# Redesigning a minibinder against a DUF952 domain-containing protein

## The starting design

The starting design was an 80-residue minibinder directed at a DUF952 domain-containing protein from Spirosomataceae. Every structure and outcome here came from computing and comparing predicted interfaces, and none was measured.

Target sequence: MATIYHITTKDWWATFENLDYYESPTFNEETFIHLSTTEQVSGVLERYYAGQTNLLKLHVDTEKLSAALKYEQATNNEYFPHLYGRLNKSAVLVVEFI

Starting binder sequence: GYEVNAESPEEALEIGINVVEKEILSAEDVANLFIAVAEKAGFGVKGEIERLASKGLTPEELAELLIELIRKEVEKALNQ

Predicted complex (target, then binder):
């Protein structure tokens, strides 16, 4: 089981409750969803979500993804997983309330 | 809190083990994770999990006990 993560808000996630897929808030502008490895999650929370409540950490099984996953260099010269397509909810194995 | 999405009791347990192996969790997080695993697997062991969680164990000790508890429930379900 190869797990990567996505941080979103509870309210944004809820707008997809009746759909079998999820899109991040910036998906239409960027064409991919930002994901994070285990080691990258704390940095993402600090950089983009400091002081925010009602956050979710989605645990994503890379083996169940329907869209293409590409590791691309981004913040801090680190390679981050980018999902080029919608996130099929069947790949989301855990919703963690943080 | 946790919601677990699994197709079988065996997969639910595998997910719980994977989270514990990949993340640093408090004892409270461990208990909540395995309550979610047990609920998804259909095992009525929430009270036993809560009882074990009240013993002041380290997160690692608690996880080992809860994994074994759930594993025994999975084995019982397979042997019906």
């Amino acid at each position: 089981m190869a797990t990567i993560y996505h941080i979103t808000t509870k309210d944004w996630w809820a707008t997809f409750e009746n759909l079998d897929y999820y899109e991040s808030p910036t998906f239409n502008e960027e064409t991919f969803i930002h994901l994070s490895t285990t080691e990258q999650v704390s940095g993402v929370l600090e950089r983009y979500y400091a002081g925010q409540t009602n956050l979710l950490k989605l645990h994503v099984d890379t083996e169940k993804l329907s869209a293409a996953l590409k590791y691309e260099q981004a913040t801090n010269n680190e390679y981050f997983p980018h999902l080029y397509g919608r996130l099929n909810k069947s790949a989301v194995l855990v919703v963690e309330f943080i | 809190g946790y919601e677990v999405n699994a197709e079988s009791p065996e997969e639910a347990l595998e997910i719980g083990i994977n989270v514990v192996e990949k993340e640093i969790l408090s004892a409270e997080d461990v208990a909540n994770l395995f309550i979610a695993v047990a609920e998804k697997a259909g095992f009525g062991v929430k009270g036993e999990i809560e009882r074990l969680a009240s013993k002041g164990l380290t997160p690692e000790e608690l996880a080992e006990l809860l994994i074994e508890l759930i594993r025994k429930e999975v084995e019982k379900a397979l042997n019906q």

The binder's first strand paired with the target's C-terminal strand, with backbone hydrogen bonds from binder Gly1, Glu3 and Asn5 to target Phe97, Val95 and Leu93, respectively. Binder Tyr2 lay against target Glu96.

On the binder's first helix, Glu11 formed a salt bridge with target Lys64. Glu14, Ile15 and Asn18 gathered around target Met1, and Val19 rested on target His59. In the following loop, binder Glu23 reached target Tyr5 and Lys57.

Each design was compared with the baseline, the best design up to that point, initially the starting sequence.

## Design 1: Ile15Thr

Ile15Thr ranked worse, and the baseline stayed. From the first helix, isoleucine had packed against target Met1 and Leu93, whereas threonine only grazed these and Val94. A shorter, more polar side chain probably covered this hydrophobic patch less well.

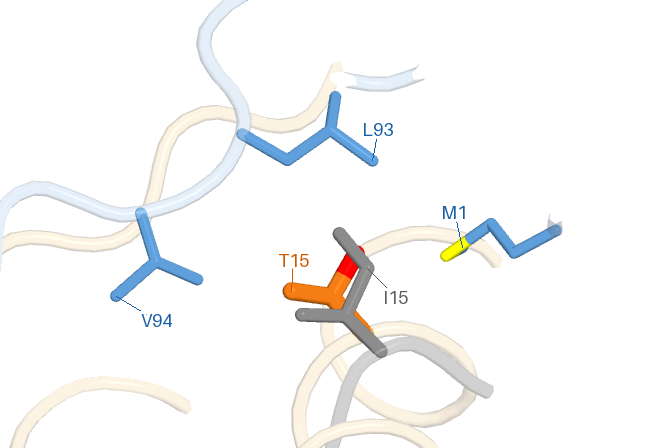
Ile15Thr beside target Met1, Leu93 and Val94, with the old side chain gray, the new one orange and target residues blue. Here and below, any dashes link polar atoms that lie close in one sampled model; only those that persist from model to model count as bonds in the text.

## Design 2: Glu3Ala/Glu11Lys/Glu23Met

Glu3Ala/Glu11Lys/Glu23Met ranked far worse and was dropped. Binder Ala3 kept the backbone bond to target Val95 but no longer packed on Phe97. Binder Lys11 put a positive charge beside target Lys64, replacing attraction with likely repulsion, although binder Glu7 picked up a salt bridge to that lysine. Binder Met23 leaned on target Lys57, without the former salt bridge or the hydrogen bond to target Tyr5. Any of these losses could have contributed.

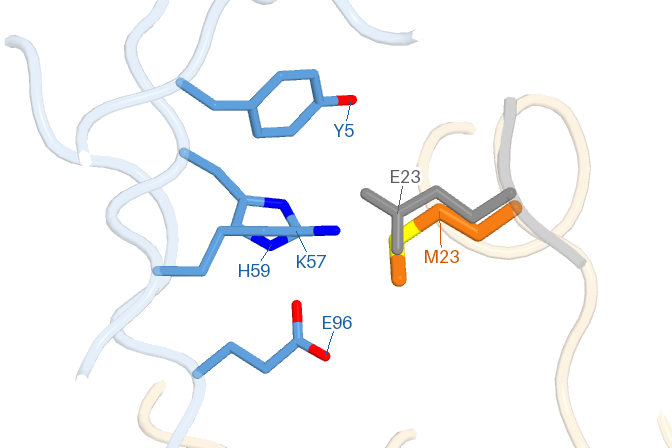
Glu23Met with target Tyr5, Lys57, His59 and Glu96.

## Design 3: Asn79Ser

With Asn79Ser the ranking was about the same, so the baseline was retained. The position lay in the binder's fourth helix, where neither small polar residue made lasting contact with the target.

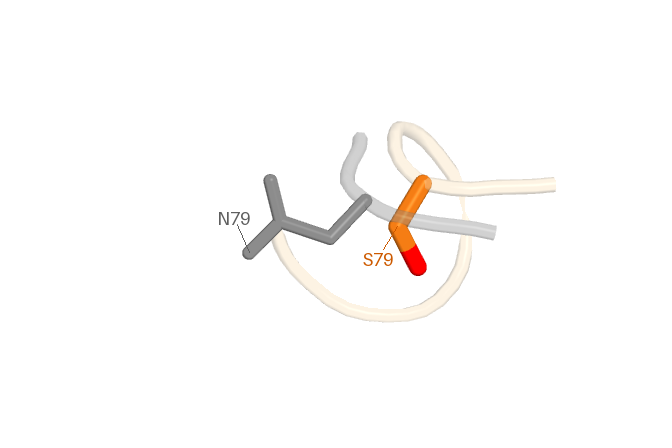
Asn79Ser, with no target residue near enough to be drawn.

## Design 4: Glu23Tyr

Glu23Tyr ranked far worse and was not kept. The tyrosine hydrogen-bonded to and packed against target Tyr5 and Thr38, and it removed a like-charge pairing with target Glu96. However, the salt bridge to target Lys57 was gone. This single replacement suggested that a carboxylate suited the loop better than a bulky neutral ring, even one with contacts of its own.

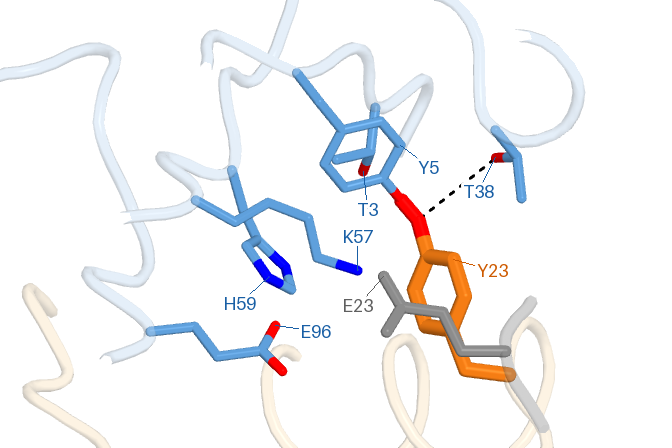
Glu23Tyr among target Thr3, Tyr5, Thr38, Lys57, His59 and Glu96.

## Design 5: Glu11Arg/Lys22Ile/Glu23Lys

The combination Glu11Arg/Lys22Ile/Glu23Lys ranked worse, leaving the baseline in place. Each charge reversal found an acidic partner: binder Arg11 paired with target Asp61, and binder Lys23 with target Glu96. Each also sat near a target lysine, Lys64 and Lys57 respectively, which may have offset the gain. Binder Ile22, like the lysine before it, only brushed the target.

Elsewhere, binder Glu7 bridged to target Lys64 and binder Asn5 bonded to the backbone of target Lys89, while binder Asn18 lost its hydrogen bond to target Thr3.

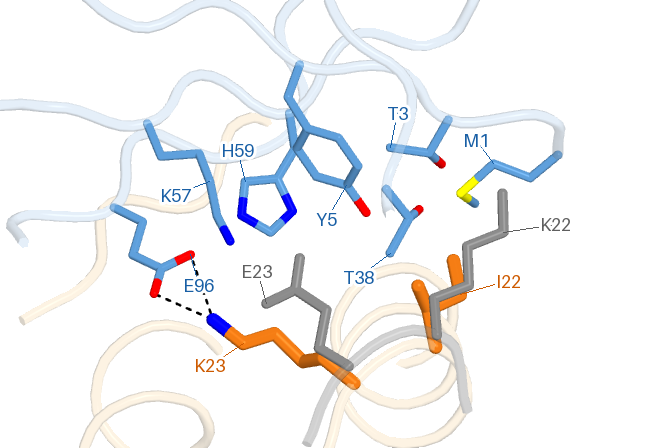
Glu23Lys and Lys22Ile near target Thr3, Tyr5, Thr38, Lys57 and Glu96.

## Design 6: Glu11Val/Ile15Asp

Glu11Val/Ile15Asp ranked far worse and was discarded. The complex could not be modelled reliably, so only the old contacts offered clues. Valine removed the charge that had paired with target Lys64, and aspartate introduced one where isoleucine had covered target Met1 and Leu93. Both plausibly hurt.

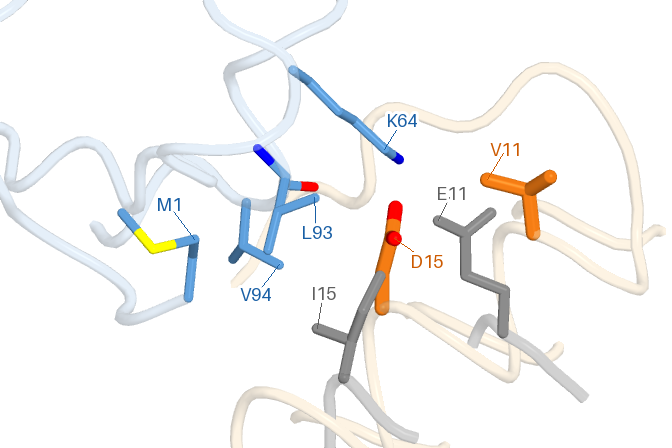
Ile15Asp and Glu11Val with target Met1, Lys64, Leu93 and Val94.

## Design 7: Gly1Pro/Glu3Leu

Gly1Pro/Glu3Leu ranked about level with the baseline and was not adopted. Both strand positions kept their backbone hydrogen bonds. Binder Pro1 added packing on target Phe97, binder Leu3 lay against target Val95 and Phe97, and binder Tyr2 gained contact with target Val94. The extra nonpolar contact brought no net benefit.

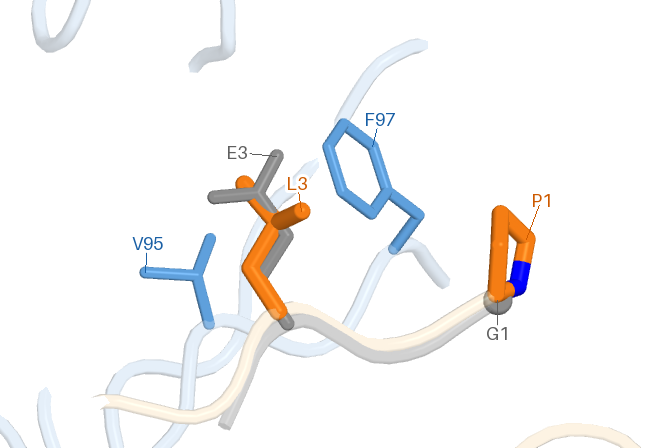
Glu3Leu and Gly1Pro beside target Val95 and Phe97.

## Design 8: Asn5Tyr/Ala41Glu

Asn5Tyr/Ala41Glu ranked better and became the baseline. Binder Tyr5 gave up asparagine's hydrogen bond to the backbone of target Val92, but kept the strand pairing with Leu93 and packed on both Leu93 and Val95. Binder Lys22 also gained a hydrogen bond to the backbone of target Thr3.

Position 41, in the binder's second helix, had no persistent target contact before or after. An aromatic ring over hydrophobic strand residues was thus the more evident explanation, though the two replacements were not separated.

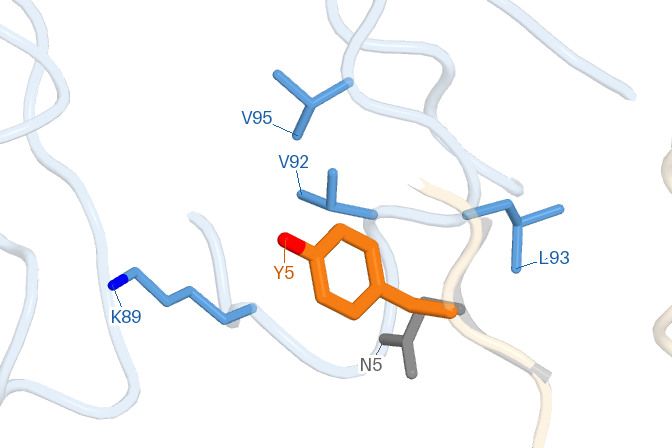
Asn5Tyr with target Lys89, Val92, Leu93 and Val95.

## Design 9: Val4Thr/Glu11Gln

Against the new baseline, Val4Thr/Glu11Gln ranked far worse and was set aside. Binder position 4 touched the target only lightly with either residue. Binder Gln11 was close to glutamate in shape but, being neutral, could not form the salt bridge to target Lys64. Binder Ile15 also lost its packing on target Met1, and binder Lys22 its bond to target Thr3. The missing charge was a plausible cause, as was a polar threonine disturbing the binder's strand.

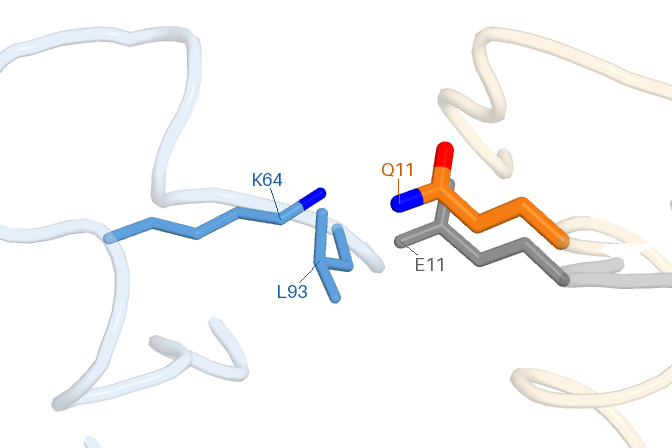
Glu11Gln with target Lys64 and Leu93.

## Design 10: Gly1Ala/Val4Lys

Gly1Ala/Val4Lys ranked far worse, and the baseline held. No dependable binding arrangement was predicted. Binder Gly1 had bonded to target Phe97 through its backbone, while binder Val4 had only skimmed target Leu93. Valine favors strand structure and may have supported the binder's own fold, but either replacement could have been responsible.

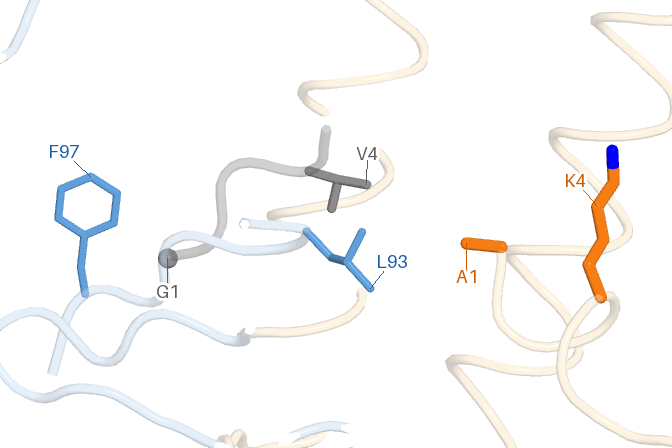
Gly1Ala and Val4Lys laid onto the earlier design's pose, with target Leu93 and Phe97.

## Design 11: Tyr5Asp

On its own, Tyr5Asp ranked far worse, so tyrosine stayed. Binder Asp5 still paired with and packed on target Leu93, but did not reach Val95, and binder Lys22 lost its bond to target Thr3. Asparagine, of similar size, had served in the starting design, so a negative charge beside this nonpolar surface may have added to the cost of losing the ring.

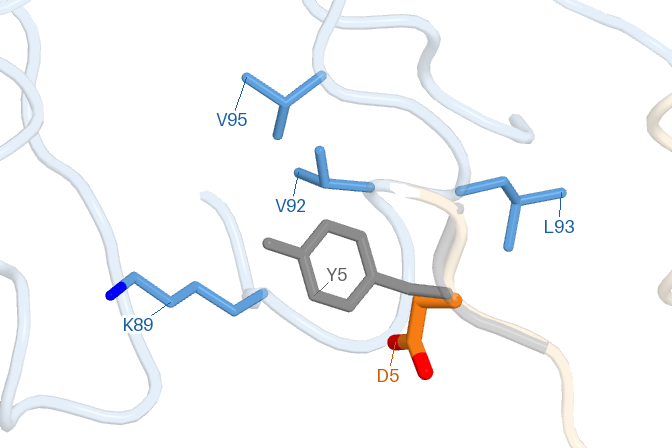
Tyr5Asp with target Lys89, Val92, Leu93 and Val95.

## Design 12: Val4Glu/Glu7Arg/Val19Asn

Val4Glu/Glu7Arg/Val19Asn ranked far worse and went no further. Its position on the target was too uncertain to read contacts from. The replacements put a charge in the binder's strand, a positive residue in the loop near target Lys64, and a polar group where valine had packed on target His59. Their effects could not be told apart.

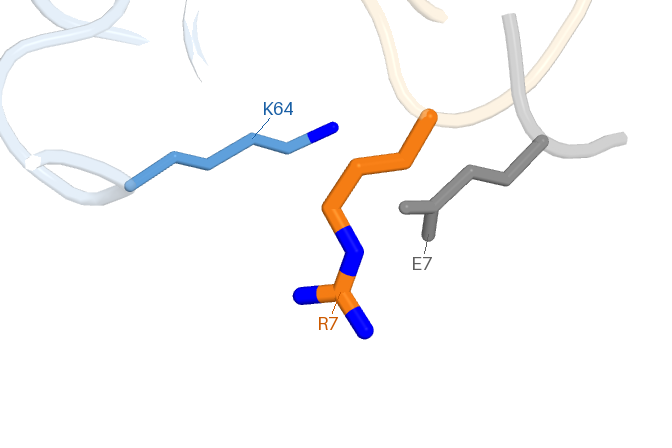
Glu7Arg laid onto the earlier design's pose, beside target Lys64.

## Design 13: Gly1Ser

Gly1Ser ranked worse, and glycine was retained. The backbone hydrogen bond to target Phe97 survived, so the contacts did not explain the decline. A simple lack of room seemed unlikely, since proline had been tolerated here alongside Glu3Leu.

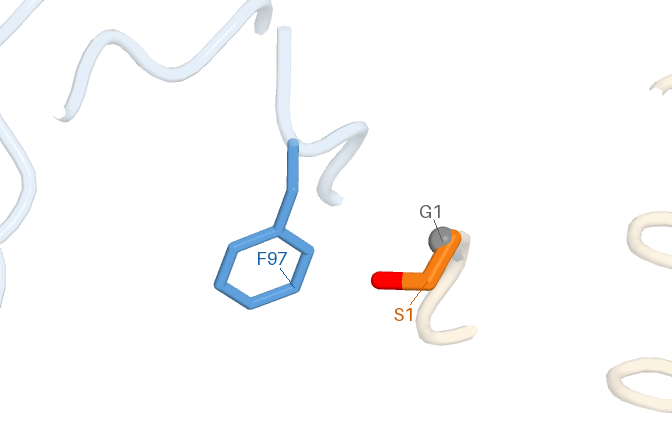
Gly1Ser beside target Phe97.

## Design 14: Lys22Asn

Lys22Asn ranked better and was carried forward. At this position in the first helix, lysine had bonded to the backbone of target Thr3, while asparagine made only glancing contact with target Thr3, Tyr5 and Thr38. The contacts did not account for the gain, but the lost bond was evidently dispensable.

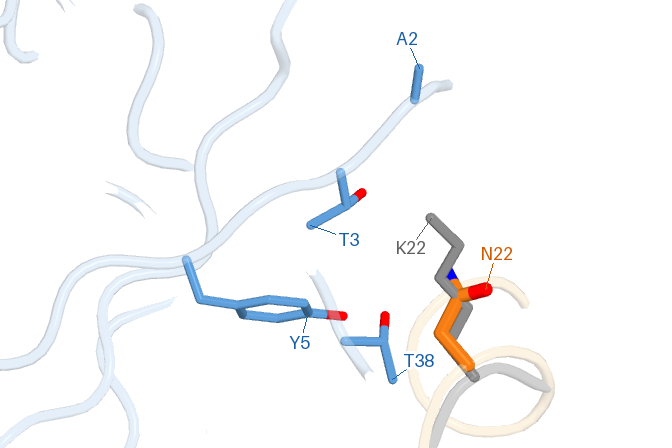
Lys22Asn near target Ala2, Thr3, Tyr5 and Thr38.

## Design 15: Ile24Asp/Asn32Glu/Lys40Ser

Ile24Asp/Asn32Glu/Lys40Ser ranked better and became the baseline. None of these positions, in the binder's loop and second helix, touched the target consistently before or after. Binder Glu7 gained a salt bridge to target Lys64, while binder Tyr5 lost its packing on target Val95. All three replacements made the binder more negative, which may have suited the target's interface lysines, but any effect appeared indirect and could not be assigned to one of them.

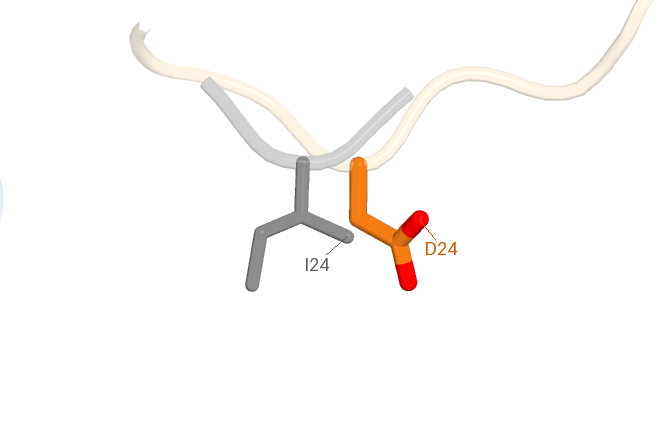
Ile24Asp, with no target residue close enough to be drawn.

## Design 16: Glu7Trp

Glu7Trp left the ranking about unchanged and was not kept. The loop residue traded its salt bridge with target Lys64 for packing on Lys64 and Ser90 and a hydrogen bond to the Ser90 backbone. Binder Glu11 also packed on target Met1, and binder Glu14 bonded to that residue's backbone. These gains seemed to balance the lost charge pair.

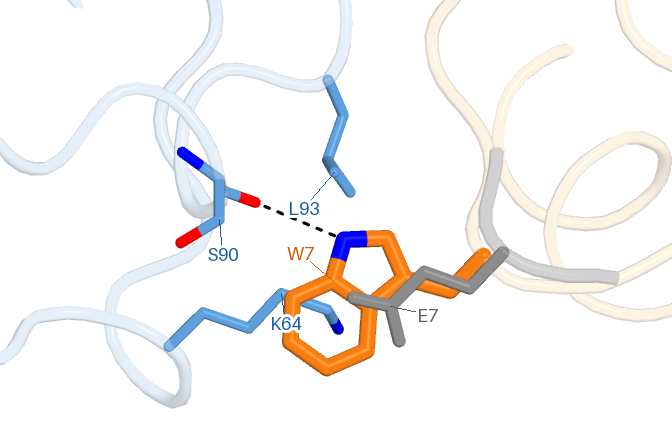
Glu7Trp with target Lys64, Ser90 and Leu93.

## Design 17: Gly1Tyr/Tyr2Asn/Asn18Ile

Gly1Tyr/Tyr2Asn/Asn18Ile ranked far worse and was not carried forward. The prediction gave no trustworthy complex. The design added bulk opposite target Phe97, removed the ring that had lain on target Glu96, and took away the amide that had hydrogen-bonded to target Thr3. Which mattered most remained unknown.

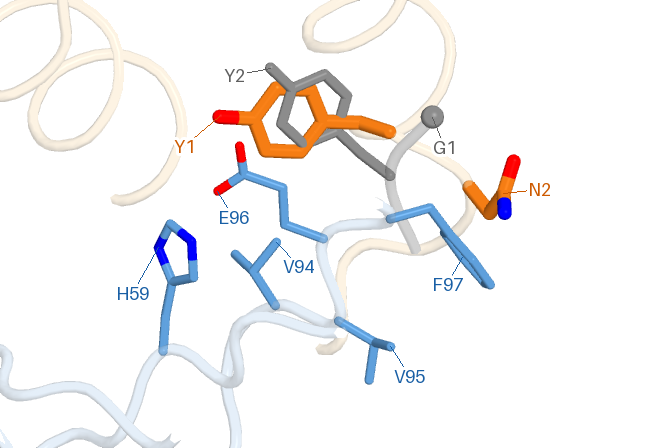
Tyr2Asn and Gly1Tyr laid onto the earlier design's pose, with target His59, Val94, Val95, Glu96 and Phe97.

## The final design

Design 15 was the best overall, carrying Asn5Tyr/Lys22Asn/Ile24Asp/Asn32Glu/Lys40Ser/Ala41Glu. It ranked far better than the start, and its interface was predicted with confidence.

Final binder sequence: GYEVYAESPEEALEIGINVVENEDLSAEDVAELFIAVAESEGFGVKGEIERLASKGLTPEELAELLIELIRKEVEKALNQ

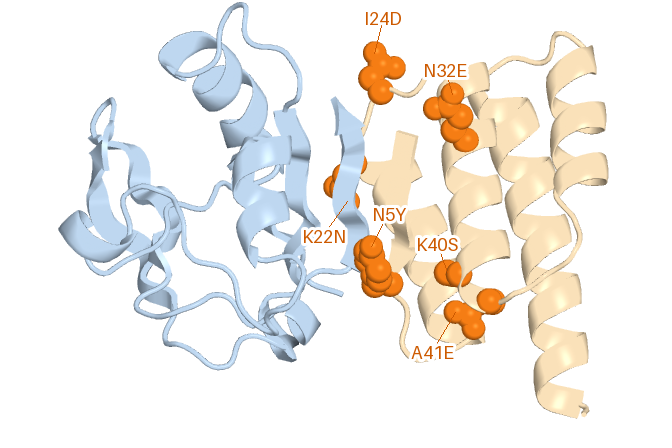
The whole final complex, with the target pale blue, the binder pale orange and side chains that differ from the start as orange spheres.

## What this target wants from a binder

The predictions favored a binder strand paired through positions 1, 3 and 5 with target Phe97, Val95 and Leu93. Glycine ranked above serine at binder position 1, and extra nonpolar packing from positions 1 and 3 brought no gain. Tyrosine suited position 5 far better than aspartate. Every design replacing binder Val4 with a polar or charged residue ranked far worse, though always with other replacements present.

On the helix, the predictions favored hydrophobic Ile15 over target Met1 and Leu93, and asparagine over lysine at binder position 22. Binder Tyr2, Glu14, Asn18 and Val19 stayed in the interface but were never tested singly.

Glutamates were favored at binder positions 11 and 23, facing target Lys64 and Lys57, despite nearby target Asp61 and Glu96. Every design that neutralized or reversed either charge ranked lower, although only position 23 was tested alone. Binder position 7 accepted glutamate or tryptophan, and a more acidic surface away from the interface accompanied gains. Overall, the predictions favored keeping polar or charged side chains off the target's hydrophobic patch and positive ones away from its lysines.